A loop tyrosine of the target, a Clostridium N-acetylmuramoyl-L-alanine amidase, lay against both helices of a 70-residue minibinder. All structures and outcomes described here were computed, and none was confirmed by experiment.

Target sequence: MRIAVRRGYQRTGEDLGAIGLLREVDIAEDYHIELMKQLRALGHEVLDVTPPEAHRSLADSIDYGVDKANDWGADLYISCQTNNYYHRFNGALGSEVLYYKWSSKGKIYAENVEKHLVKIGFRSRGAKGDAKYLIELAKTEMPAIIIKAFFVEASEDVALWRSVGAKGVAEAIAKGLK

Starting binder: QSIKSEDMKLTPAQVKEFFAESRAQYDEEKALYEAAKAREGEDSYEAKFLKSVIDAIEAGYRWMEESVNQ

Folding the sequences together gives this model.
């Protein structure tokens, strides 16, 4: 497949991501890099659609990646993110994968990726038809998913991340695309 | 493959229903922003990030609404 992959968050500008026990941008970067490597090793064509420089707004950052994916004619769009509550939290909250509510193929990809993230130990929050990320999920002209790998504020989620690493998370995601 | 318009049977009535279903999530994000603003100020890290999220949600709703009117 031709797979467009965006790292969520920026290191400057207005899309910096949350800070919990870890910074969302650090986690997203680590598994985004590893995911692209593993997808290429499996024979996929992979385009990094992350903006090369931080945009002023989240919407502009997303539109850059959407426009690149659409112009390239990707078969699948993946956004690499984490989750947060904007509050301190201990325990386990788990993984979720978002898809465009009316995308039948996006739903299948999201369900399969979520299943494999659960297999490596994350609690399941499910695959969800999302209403908040319409620029990324609806303006893309191909099936699109947003991976919310785990909560950066959840102590048990973070401990599992440190155990399985970016390689383990990326492997689970790649298995869910088969 | 540009299959989303064919997978997506959106009429103006379906868009209205979608926005009604989505209202609670949008209101929650707005409440989080107002709380962060009250706690740490409008120029705080959390408030600025949440404002950016809200603006992106609103841009997405505007785009979807425009798409069904064309």
């Amino acid at each position: 497949m031709r797979i467009a992959v965006r790292r969520g968050y920026q290191r400057t500008g207005e899309d910096l991501g949350a800070i919990g026990l870890l910074r969302e941008v650090d986690i997203a970067e680590d598994y985004h890099i590893e995911l692209m490597k593993q997808l290429r090793a499996l024979g996929h064509e992979v385009l990094d659609v992350t903006p090369p420089e931080a945009h002023r707004s989240l919407a502009d950052s997303i539109d850059y990646g959407v426009d690149k994916a659409n112009d390239w004619g990707a078969d699948l769009y993946i956004s690499c993110q984490t989750n947060n509550y904007y509050h301190r939290f201990n325990g386990a909250l788990g993984s979720e994968v978002l898809y465009y509510k009316w995308s039948s193929k996006g739903k299948i990809y999201a369900e399969n990726v979520e299943k494999h993230l659960v297999k490596i130990g994350f609690r399941s929050r499910g695959a969800k038809g999302d209403a908040k990320y319409l620029i990324e999920l609806a303006k893309t002209e191909m099936p699109a998913i947003i991976i919310k790998a785990f909560f950066v504020e959840a102590s048990e989620d973070v401990a599992l991340w440190r155990s399985v690493g970016a390689k383990g998370v990326a492997e689970a995601i790649a298995k869910g695309l088969k | 493959q540009s299959i989303k318009s064919e997978d997506m049977k959106l009429t103006p009535a379906q868009v209205k229903e979608f926005f009604a279903e989505s209202r609670a999530q949008y209101d929650e994000e707005k409440a989080l922003y107002e709380a962060a603003k009250a706690r740490e100020g409008e120029d705080s890290y959390e408030a600025k990030f949440l404002k950016s999220v809200i603006d992106a949600i609103e841009a997405g709703y505007r785009w979807m609404e425009e798409s069904v009117n064309q």

That tyrosine was Y86. The binder also covered the target's E14–I19 loop, L58 and A59, Y100–W102, and much of the stretch from A131 to M142.

## Variant 1

The substitutions were E6K and A56M, and predicted binding went up. In the binder's N-terminal loop, E6 had lacked a steady partner, whereas K6 hydrogen-bonded to target T140 and the backbone of L137, T140 and M142. On helix 2, M56 kept alanine's contacts with target L58 and A59 and reached I62 and Y133. Either change could have helped, and both entered the working design.

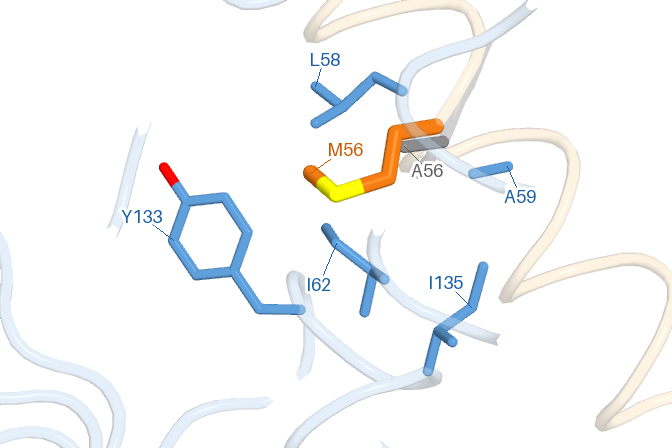
A56M, with the old side chain gray, the new one orange, and target L58, A59, I62 and Y133 blue. These views use one predicted model apiece and draw its polar contacts as dashes; the description keeps to bonds found in a majority of the models.

## Variant 2

All told, the K4R/K6Q variant was predicted to bind more weakly. Q6 lost lysine's hydrogen bonds, while R4 bonded to the same target residues, replacing a lysine that had only grazed target E141. Arginine from position 4 was apparently an imperfect stand-in.

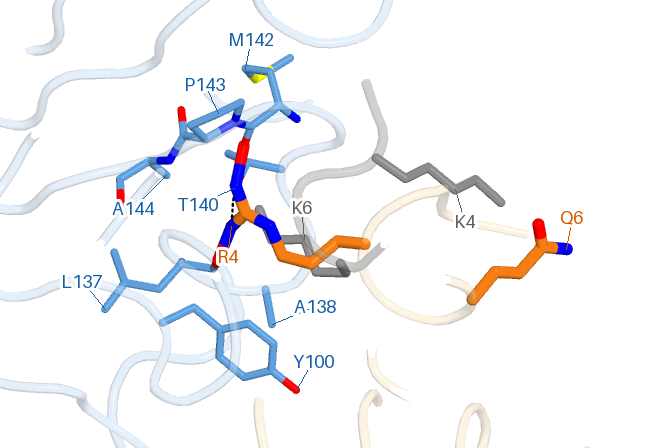
K4R and K6Q near target L137, T140 and M142.

## Variant 3

In the model, K6L with E29R rendered the binder less sticky toward the target. Leucine could not make lysine's hydrogen bonds. On helix 1, R29 traded a salt bridge to target K132 for packing and a hydrogen bond with Y86. Either loss could have been responsible.

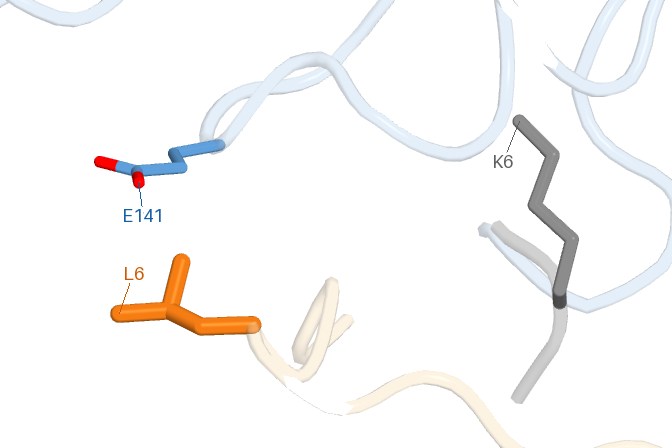
K6L and target E141, with the old binder laid onto the new pose.

## Variant 4

The modelled interface after I3L and W63R was far less stable. W63, on helix 2, had rested against target A138 and K139, while loop residue I3 had no lasting contact. The variant could not be placed reliably on the target, and the missing tryptophan was the likelier cause.

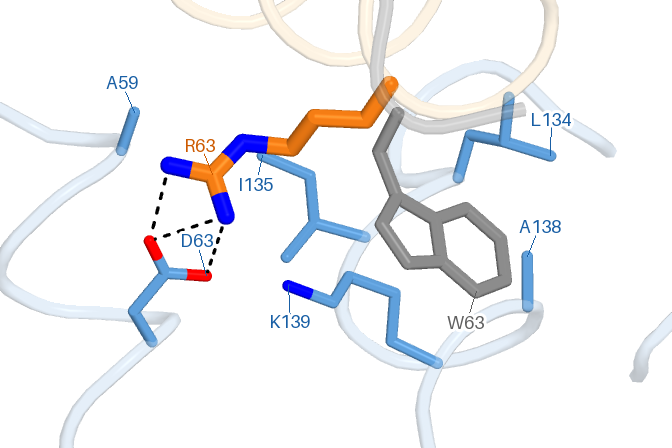
W63R with target L134, I135, A138 and K139.

## Variant 5

With K6E and G60D, predicted binding fell sharply. Position 6 again lost its hydrogen bonds. G60, on helix 2, had only brushed target L134 and I135; D60 pressed against these and Y133 and bonded to their backbone. Burying a carboxylate may have cost more than those bonds repaid, though its effect was not isolated.

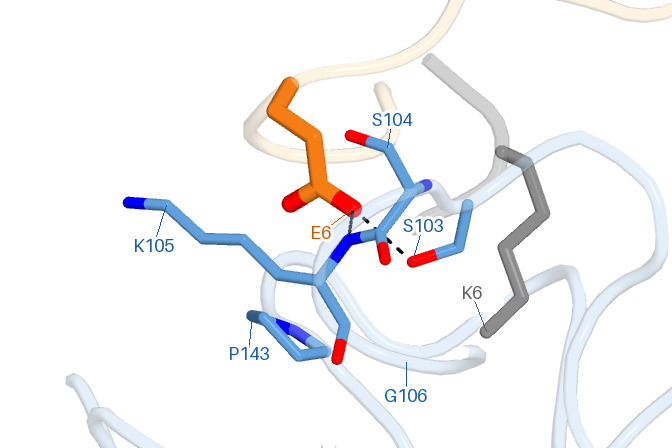
K6E with target S103–G106 and P143, the old binder laid onto the new pose.

## Variant 6

Overall, the F18Y/V53N variant was expected to bind more weakly. F18, on helix 1, had nestled among target Y100, W102, A131 and L134. Tyrosine left the two aromatic residues and hydrogen-bonded to the backbone of target D130 and A131. Position 53, on helix 2, made only glancing contact as either valine or asparagine.

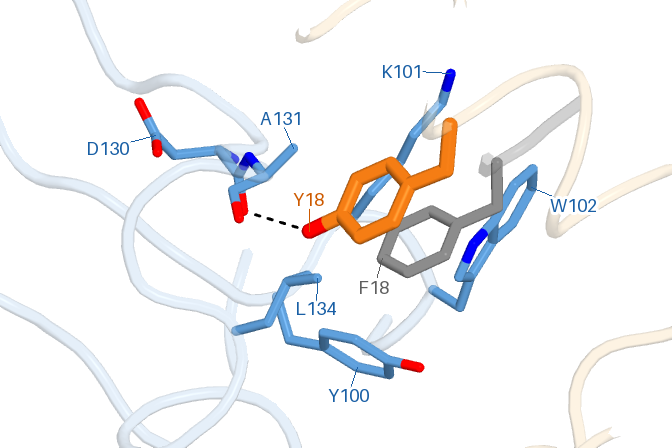
F18Y among target Y100, W102, D130, A131 and L134.

## Variant 7

As modelled, Y45M with E46K left the binder about as sticky as before. Y45, on helix 2, had lain against target L16 and I19 and bonded to the backbone of L16 and G17; methionine merely skimmed I19. K46 kept glutamate's contact with target Y86. The contacts did not explain this tolerance, and neither substitution was kept.

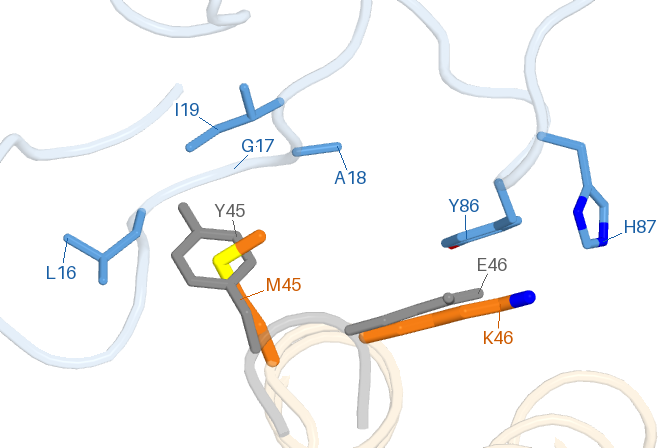
Y45M and E46K beside target L16–I19 and Y86.

## Variant 8

After S2F and S52W, the interface was predicted to be less stable. On helix 2, W52 gave up serine's packing and backbone hydrogen bond with target E14 and leaned on L58 instead. Loop position 2 lost only faint contacts, suggesting that the small, polar S52 was the greater loss.

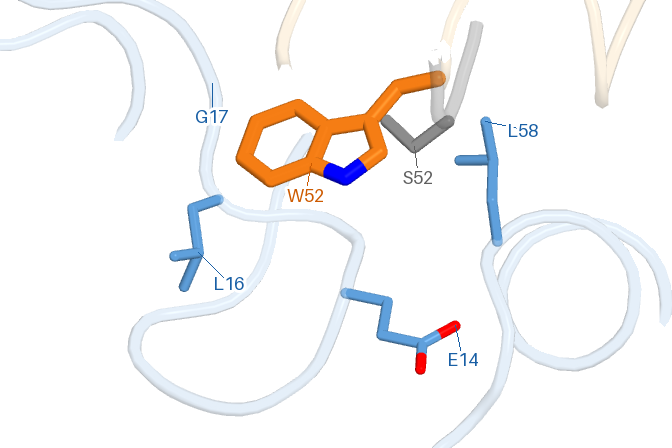
S52W with target E14, L16, G17 and L58.

## Variant 9

On the single substitution W63V, predicted binding dropped steeply. No dependable arrangement of the complex emerged. Valine is hydrophobic but was presumably too short to cover target A138 and K139 as the broad indole ring had.

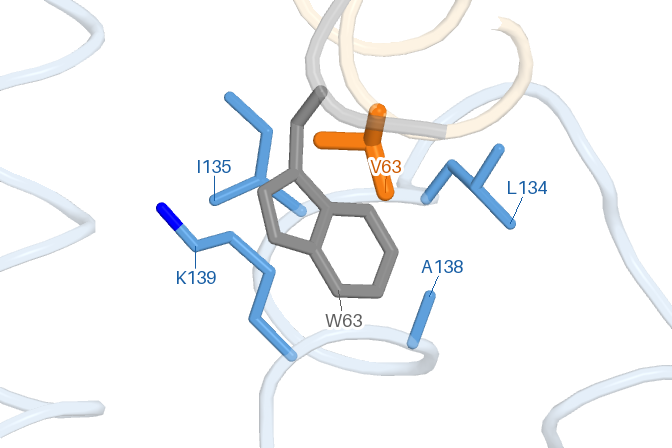
W63V with target L134, I135, A138 and K139.

## Variant 10

All told, the D7P/Y45N variant was computed to bind far more weakly. Loop position 7 grazed target W102 before and after. N45 lost tyrosine's backbone bonds to target L16 and G17 and most of its packing. Because M45 had shed similar contacts without evident cost, that loss alone seemed insufficient; asparagine's polarity or proline's constraint beside binder K6 may have mattered.

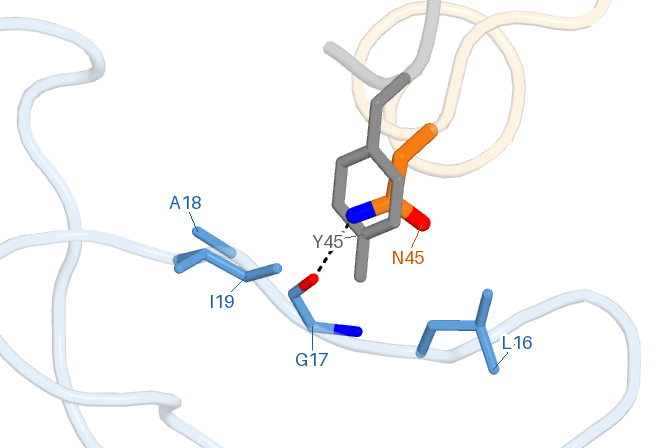
Y45N beside target L16, G17, A18 and I19.

## Variant 11

In the prediction, Q25A rendered the binder stickier toward the target. On helix 1, alanine still touched target K132 but gave up glutamine's hydrogen bond to its backbone. Alanine's small size and preference for helices may have outweighed that bond. Q25A joined the working design.

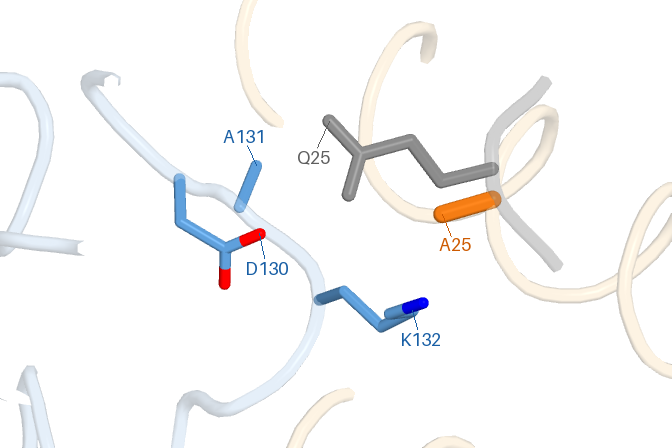
Q25A beside target D130, A131 and K132.

## Variant 12

The computed interface after L32K and I57T was much less stable. K32, on helix 1, still met target Y86 but brought a charge to a nonpolar contact. T57, on helix 2, exchanged packing against target K132 for a bond to its backbone, and binder F18, E21 and S22 also lost contacts. Reduced hydrophobicity at either position was a plausible cause.

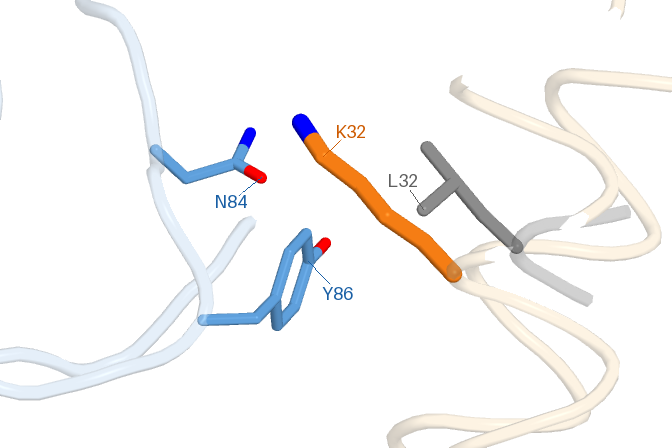
L32K beside target N84 and Y86.

## Variant 13

With F18Y alone, predicted binding went down. Tyrosine retained target Y100, A131 and L134 but lost K101 and W102, and binder M64 parted from target Y100. The added hydroxyl seemed to disturb the ring's fit in this largely nonpolar patch.

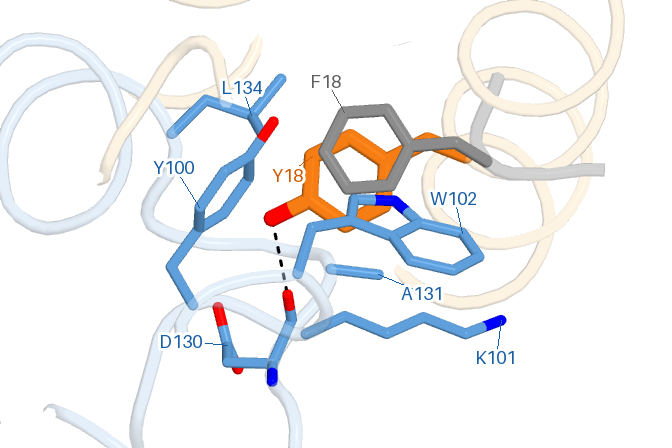
F18Y among target Y100, K101, W102, A131 and L134.

## Variant 14

Taken as a whole, the E46N/L50A variant was predicted to bind more strongly. Both helix 2 positions stayed against target Y86, and N46 added contact with A18 and a hydrogen bond to the I19 backbone. Elsewhere, binder E29 bonded to target Y86 and binder R39 met target H87. The smaller side chains may have let the surfaces settle closer, and both were carried forward.

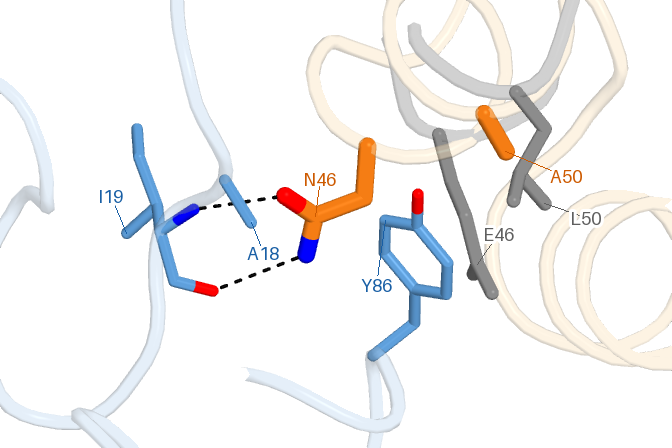
E46N and L50A with target A18, I19 and Y86.

## Variant 15

The modelled interface after E21M was about as stable as before. On helix 1, methionine lost the salt bridge to target K101 but still lay against it and added contact with A131. Packing apparently offset the lost charge pair, and the working design kept E21.

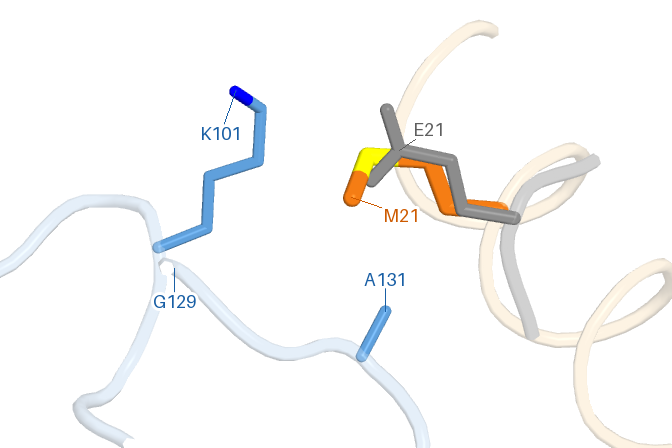
E21M with target K101, G129 and A131.

## The final design

The best design carried E6K, Q25A, E46N, L50A and A56M. Its interface was confidently modelled, and its predicted binding was far better than that of the start.

Final sequence: QSIKSKDMKLTPAQVKEFFAESRAAYDEEKALYEAAKAREGEDSYNAKFAKSVIDMIEAGYRWMEESVNQ

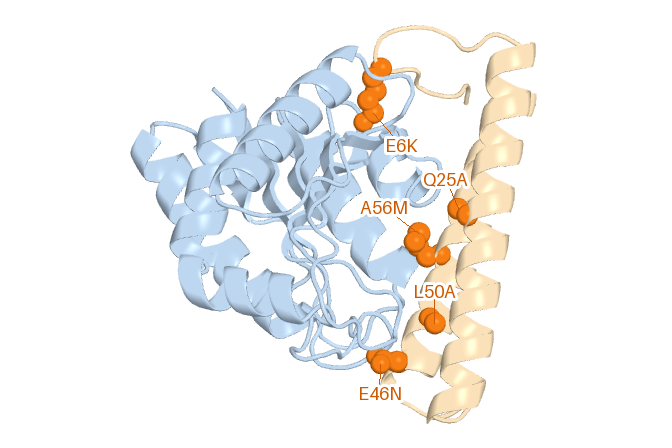
The final complex, with the target pale blue, the binder pale orange and the substituted side chains as orange spheres.

The predictions most clearly favored tryptophan at binder position 63 against target A138 and K139, phenylalanine at 18 against Y100 and L134, and alanine at 25 against K132. Paired substitutions suggested lysine at 6 for the target backbone around T140, methionine at 56 for L58 and I62, and compact residues at 46 and 50 beside Y86. They also supported keeping the binder's nonpolar L32 and I57, acidic E29, and small S52 and G60. Position 21 accepted glutamate or methionine. The changes to avoid were shrinking W63, adding a hydroxyl to F18 and, less certainly, placing charged or small polar residues at binder positions 32, 45, 57 and 60.